How do you grip a protein surface where long, positively charged arginines surround a small polar loop, with only a tyrosine and a few aliphatic side chains to pack against? That is the problem posed by this site on an HTH merR-type domain-containing protein from Pseudomonadota. All the structures and binding effects here are predictions rather than measurements, and they may be mistaken.

The target sequence: MLRIGEVAKQTGVSVDAIRHYTRKGLLAPSRDSSNRYQLYSGSDVQRVRFILQAKRLGYTLKEINEIVREAGQGRSPCPRVREIIEARIDENRQRVDELNAVQARMETALERWKSMPDGVPIGDSVCLLIEGETE

The starting design, an 84-residue minibinder: GVEEVKRIKRRKARRAAREAREAVEAIARENGLDPSEHLKDIENAEKVMLKDVDNEDDPKAIAFFIEDFKDVLADIIQEQIDLA

Structure prediction before any mutation:
């Protein structure tokens, strides 16, 4: 049985995070009957390591809680685990594509601006470089 | 020196324990509860904290042990309030 500081040391997870997981019901420490310090089991330590591994793969704490509940009920979490990461991969691919498009637009605009002279805006104009860009 | 650093950290830990116990006693009285009901648990928790502090030289780790003790006391009084 380990105190919260020892769990943090063994797992590399902050004490604040371990408290958060406890409040969310992901960990179920007991209390020392004589001094009331919370005591974490080897099972709690393994749960912390699992949470850390899942977070590194991009799972949210809500998704991790769902996975743990399914496993605790004797059902395979594997189909749900695959479903979640597949959707996340698709979402991330879209974001990468969007960022690549922004980068390409920036490079193209800069290439055009290299041949343009500096100017001081007149009237309601702010920047002739940006205002000269079309979609 | 080493002996002076040990005296300083022990004094800090004992002061923090006294302040935390006084706060818990005040909360108990404000809620109409017996402040002595958990005295043994509190004394035992303090012994654990003082031992942790004695075995530690890093000021951040010492601060953590003191805060951990305060959290235990807060839990004790909160459980007593919840049962009332």
């Amino acid at each position: 049985m380990l105190r919260i500081g020892e769990v943090a040391k063994q797992t590399g997870v902050s004490v604040d995070a371990i408290r958060h997981y406890t409040r969310k019901g992901l960990l179920a420490p007991s209390r020392d009957s004589s001094n009331r310090y919370q005591l974490y089991s080897g099972s709690d330590v393994q749960r912390v390591r699992f949470i850390l591994q899942a977070k590194r793969l991009g799972y949210t704490l809500k998704e991790i809680n769902e996975i743990v509940r399914e496993a605790g009920q004797g059902r395979s979490p594997c189909p749900r685990v695959r479903e979640i990461i597949e959707a996340r991969i698709d979402e991330n691919r879209q974001r990468v594509d969007e960022l690549n498009a922004v980068q390409a637009r920036m490079e193209t605009a800069l290439e055009r601006w290299k041949s343009m002279p500096d100017g001081v805006p007149i009237g309601d104009s702010v920047c002739l470089l940006i205002e000269g860009e079309t979609e | 020196g080493v002996e002076e650093v040990k005296r300083i950290k022990r004094r800090k830990a004992r002061r923090a324990a006294r302040e935390a116990r006084e706060a818990v006693e005040a909360i108990a009285r404000e809620n109409g509860l017996d402040p002595s009901e958990h005295l043994k648990d509190i004394e035992n928790a303090e012994k654990v904290m003082l031992k942790d502090v004695d075995n530690e030289d890093d000021p951040k780790a010492i601060a953590f042990f003191i805060e951990d003790f305060k959290d235990v006391l807060a839990d004790i009084i909160q459980e007593q309030i919840d049962l009332a």

Binder helix 2 runs past the target's S34 and N35 loop and Y37 on the adjoining strand. Helix 3 stretches from the target's I4 and V15 to its R31 and R36. Each variant is made from the best design so far, the template, and compared with it.

V48I, on helix 2, scores below the template. The valine rests against target N35 and Y37, and with isoleucine the binder cannot be placed reliably. An extra methyl group may be more than this spot can hold.

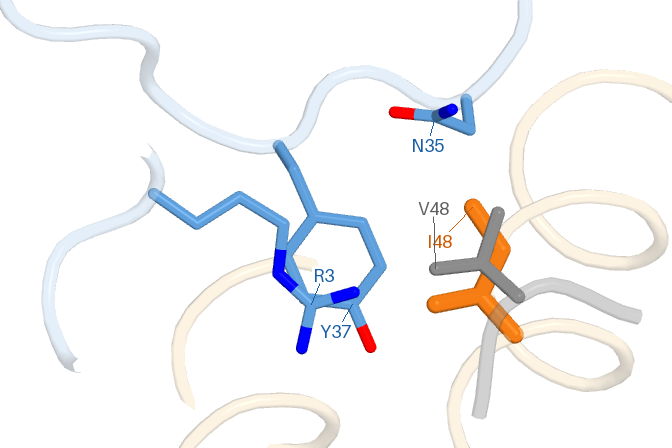
V48I beside target R3, N35 and Y37, with the old side chain in gray, the new one in orange and target residues in blue. Only one of the repeated predictions is pictured each time, with dashes for its possible hydrogen bonds; a bond that most other predictions lack is treated as absent in the text.

A45Q scores far below the template. This alanine lies a turn earlier on helix 2, against the same target residues, N35 and Y37. The variant yields no trustworthy complex, but a long, polar glutamine plausibly fails to fit where a methyl group lets the helix come close.

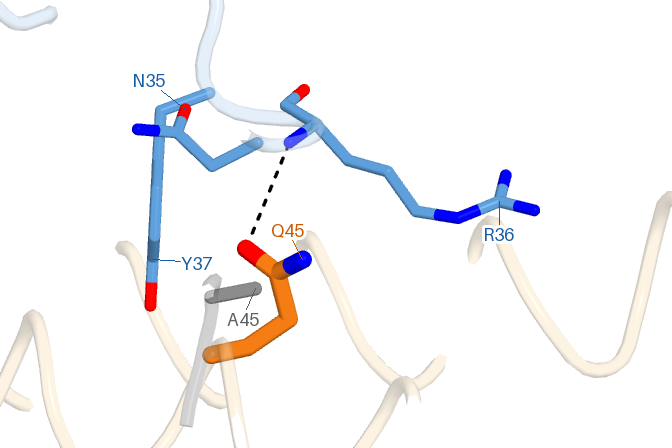
A45Q with target N35, R36 and Y37.

On helix 3, D68G/E79T also scores far below the template. D68 forms salt bridges with target R3 and R19 and touches Y37, while E79 pairs with target R31 and R36. Without them, no dependable binding arrangement emerges. Lost charge pairing and glycine's tendency to loosen helices could both contribute, and the changes cannot be judged separately.

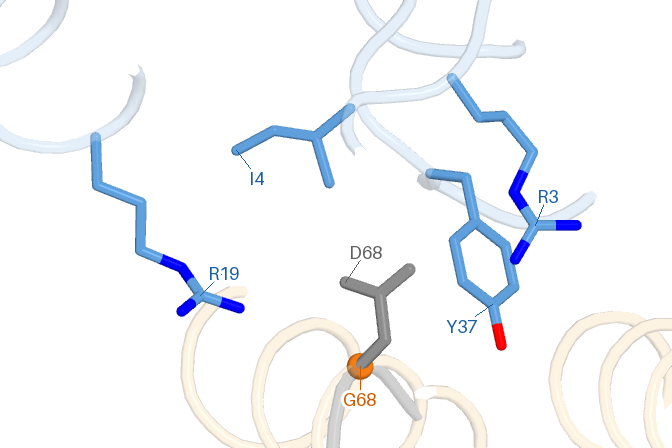
D68G, with the variant overlaid on the earlier design's pose, near target R3, I4, R19 and Y37.

D41Y scores above the starting design and becomes the template. On helix 2, the aspartate lies against target R36 without forming a salt bridge. Tyrosine keeps that contact and also reaches target S34. Its broad ring probably covers this edge of the loop better, even though binder A45 loses touch with target N35, and binder D68 with target Y37.

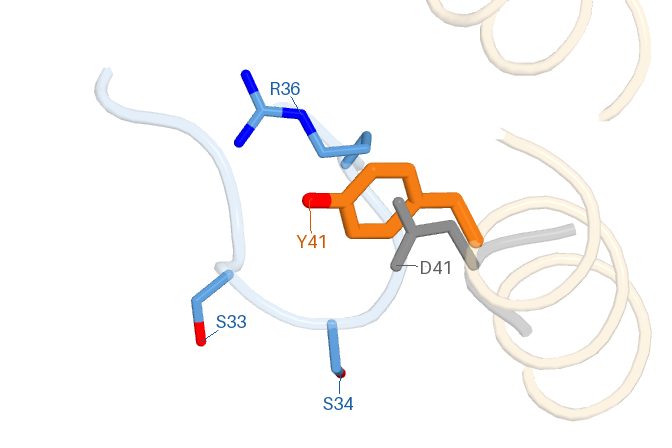
D41Y next to target S33, S34 and R36.

Y41L/F69W scores below this new template. Leucine still meets target S34 and R36, and residue 69 on helix 3 only grazes target Y37 with either ring. The contacts do not explain the drop or show which change causes it.

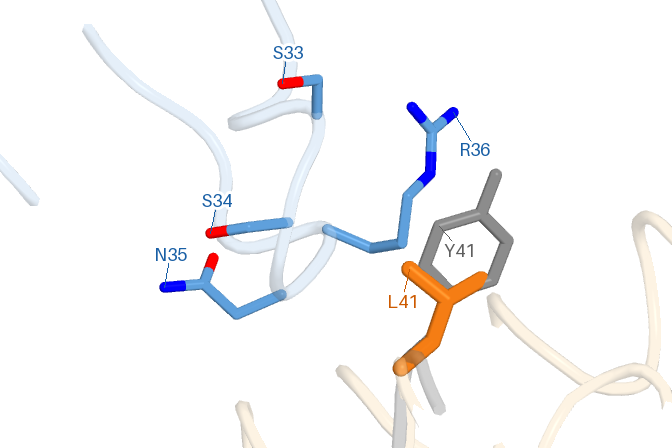
Y41L alongside target S33, S34, N35 and R36.

K40R/D52E preserves both charges on helix 2, yet scores far below the template. Residue 40 still just brushes target S34, and residue 52 still pairs with target R3. Elsewhere, target Y37 gains a hydrogen bond from the binder's A45 backbone and contact with D68, but binder V48 leaves target N35 and binder E79 loses its bridge to target R31. The longer acid may nudge the helices out of position, though K40R could share the blame.

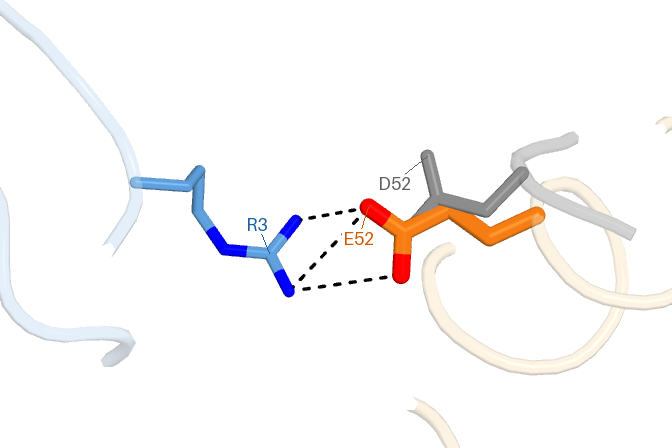
D52E and target R3.

With D68E, the design scores above the template, and the change is carried forward alongside Y41. The aspartate bridges to target R3 and R19, whereas glutamate keeps R3, gives up R19 and settles against target Y37. Its extra methylene seems to buy packing worth more than the lost charge pair.

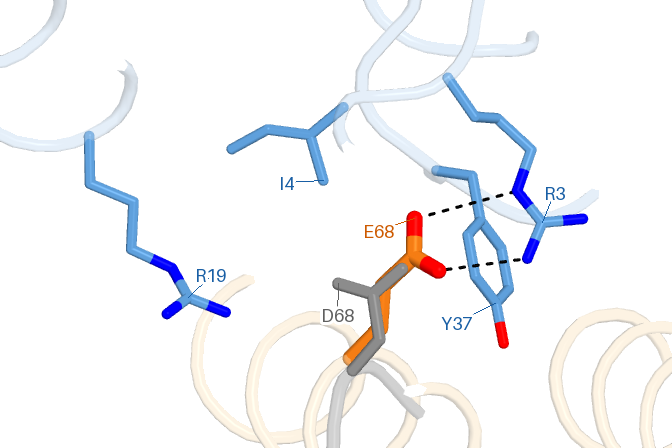
D68E among target R3, I4, R19 and Y37.

N44R/I76F scores far below the template. On helix 2, arginine still lies against target S34 and N35 but loses the asparagine's hydrogen bond to the S34 backbone. On helix 3, phenylalanine meets target R36 as isoleucine does. The missing bond, added positive charge near an arginine-rich surface and the bulkier ring are all possible causes.

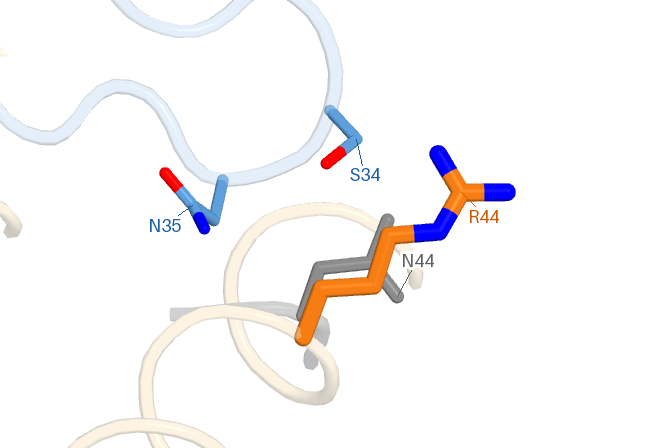
N44R beside target S34 and N35.

F64D scores about level with the template and is not kept. The phenylalanine on helix 3 covers target I4, G5 and V15, while aspartate reaches only V15. Meanwhile, binder E68 gains contact with target I4, and the binder's A45 backbone hydrogen-bonds to target Y37. Either these gains compensate, or the ring contributes less than its size suggests.

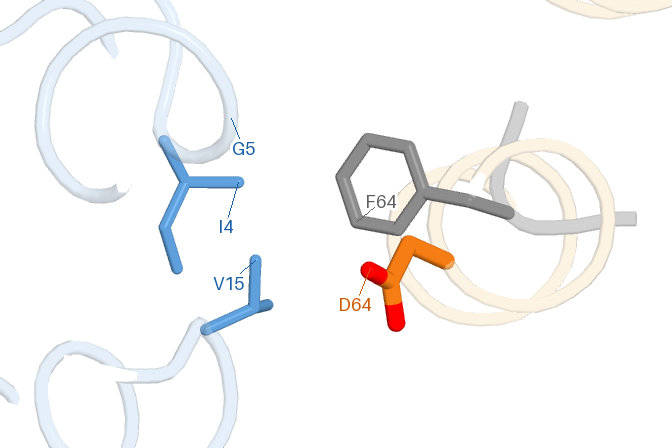
F64D with target I4, G5 and V15.

D75L, further along helix 3, scores below the template. Both side chains lean on target R31, but only aspartate forms a salt bridge with it. The charge appears to add something that hydrophobic contact cannot replace.

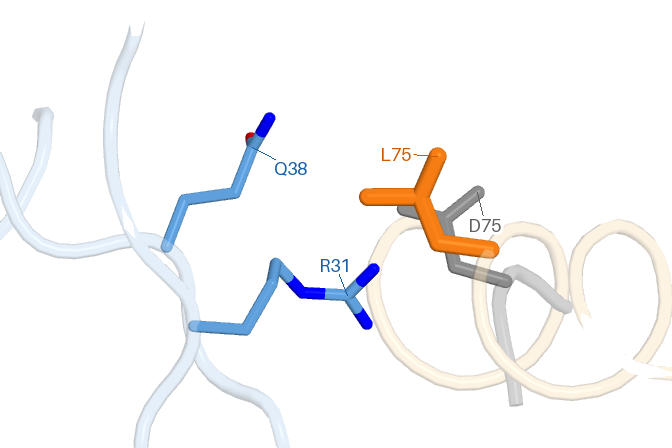
D75L near target R31 and Q38.

The pair F64Y/I76Q scores far below the template. Tyrosine retains the ring's contacts and adds a hydrogen bond to the target's G5 backbone. Glutamine stays against target R36 and hydrogen-bonds to it, while binder E79 loses its bridge to target R31. Polar groups must shed water to enter an interface, and these new bonds may not repay that cost.

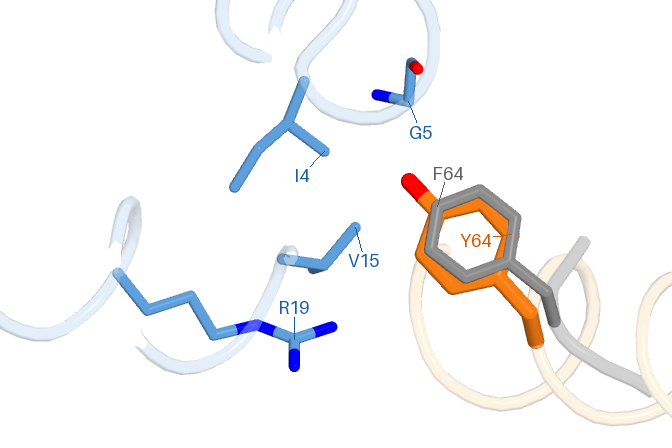
F64Y among target I4, G5, V15 and R19.

D71E scores about the same as the template, which stays as it is. Either acid on helix 3 forms a salt bridge with target R19, whose flexible side chain can presumably accommodate both lengths.

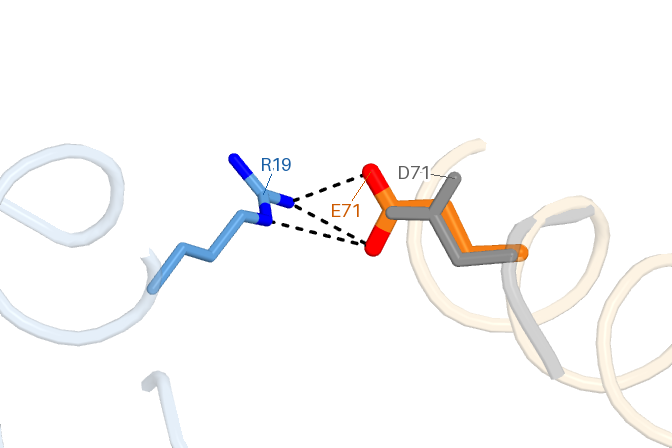
D71E and target R19.

D52A scores far below the template. Alanine cannot form the aspartate's salt bridge and scarcely reaches target R3. The binder shifts, separating its V48 from target N35 and breaking the bridge from its E79 to target R31. This suggests that D52 helps position the whole interface. The earlier variant containing D52E loses those same contacts elsewhere, so length may matter as well as charge.

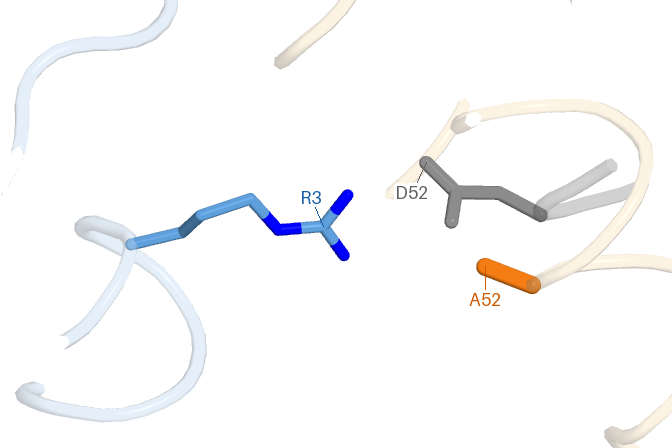
D52A next to target R3.

Y41L/E68W likewise scores far below the template. It removes the tyrosine lying on target S34 and R36, along with the glutamate that pairs with target R3 and rests on Y37. The modelled complex is too uncertain to read new contacts from. A bulky, neutral tryptophan seems a poor substitute for the acid, but leucine may also be costly.

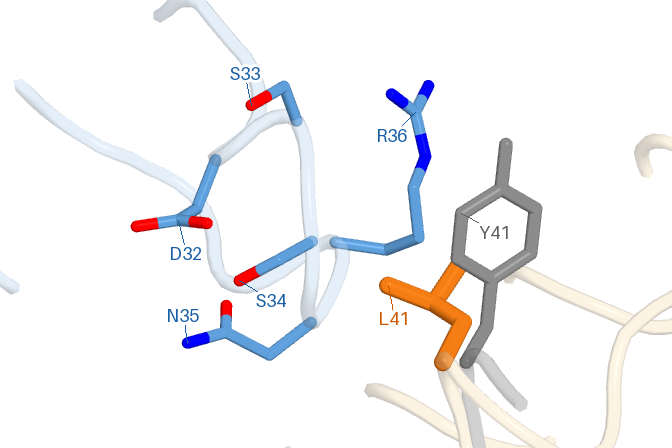
Y41L, with the variant superimposed on the earlier design's pose, beside target D32 through R36.

F64D/E79Q scores above the template and replaces it. D64 again keeps only V15 of the ring's target partners, and it sits near the like charge of target D16. Q79 trades salt bridges with target R31 and R36 for simple packing against R36, while binder D75 picks up a bridge to R36. Binder E68 gains target I4, and binder V48 loses target N35. Because F64D alone makes little difference, the gain probably comes from E79Q or from the combination, perhaps by letting D75 serve both arginines.

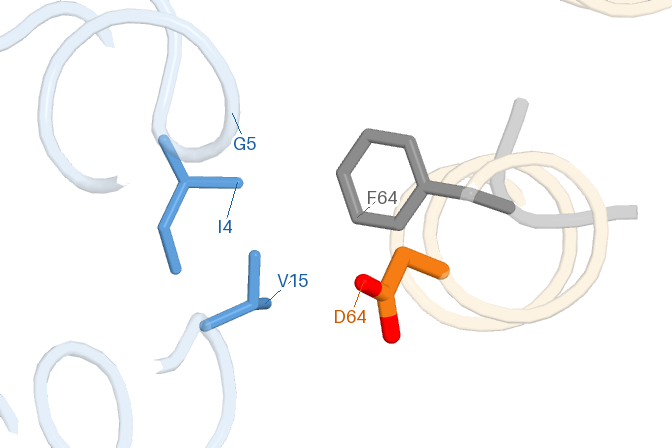
F64D beside target I4, G5 and V15.

Y41F/D75F scores below that template. F41 keeps the contacts with target S34 and R36, and the binder's A45 backbone gains a hydrogen bond to target Y37. F75 lies against target R31 and R36 but cannot pair with their charges. Losing the acid is a likely cause, consistent with D75L, although the missing tyrosine hydroxyl may count too.

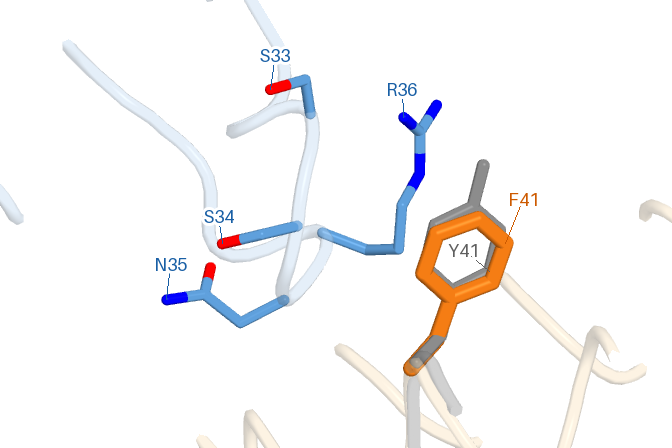
Y41F with target S33, S34, N35 and R36.

The best design overall carries D41Y/F64D/D68E/E79Q. It scores far above the start, and its interface is predicted with confidence.

Its sequence: GVEEVKRIKRRKARRAAREAREAVEAIARENGLDPSEHLKYIENAEKVMLKDVDNEDDPKAIADFIEEFKDVLADIIQQQIDLA

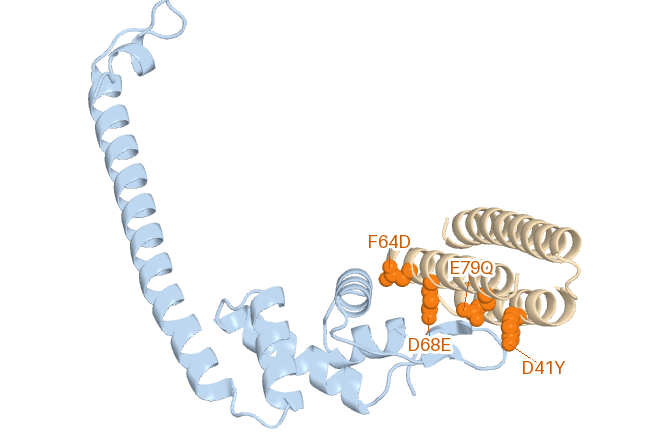
The whole final complex, with the target in pale blue, the binder in pale orange and side chains that differ from the start as orange spheres.

For this target, the predictions favor well-placed acids over sheer negative charge. On the binder, a short aspartate at 52 and a longer glutamate at 68 hold target R3, with the glutamate also packing against target I4 and Y37. An aspartate at 75 engages target R31 and R36. Other binder positions look more forgiving: 71 accepts either acid, 64 does not need a ring, and neutral glutamine is favored at 79, at least alongside D64.

Between those charge pairs, the predictions favor a close fit. Binder Y41 covers target S34 and R36, and binder N44 hydrogen-bonds to the loop's backbone. The binder's small A45 and V48 sit against target Y37, while its aliphatic V72 and I76 line target R36. The evidence for N44 and I76 comes only from paired changes, and V72 is untested. The models argue against enlarging 45 or 48, stripping the acid from 52, 75 or probably 68, and assuming that an extra hydrogen bond or salt bridge will raise predicted affinity.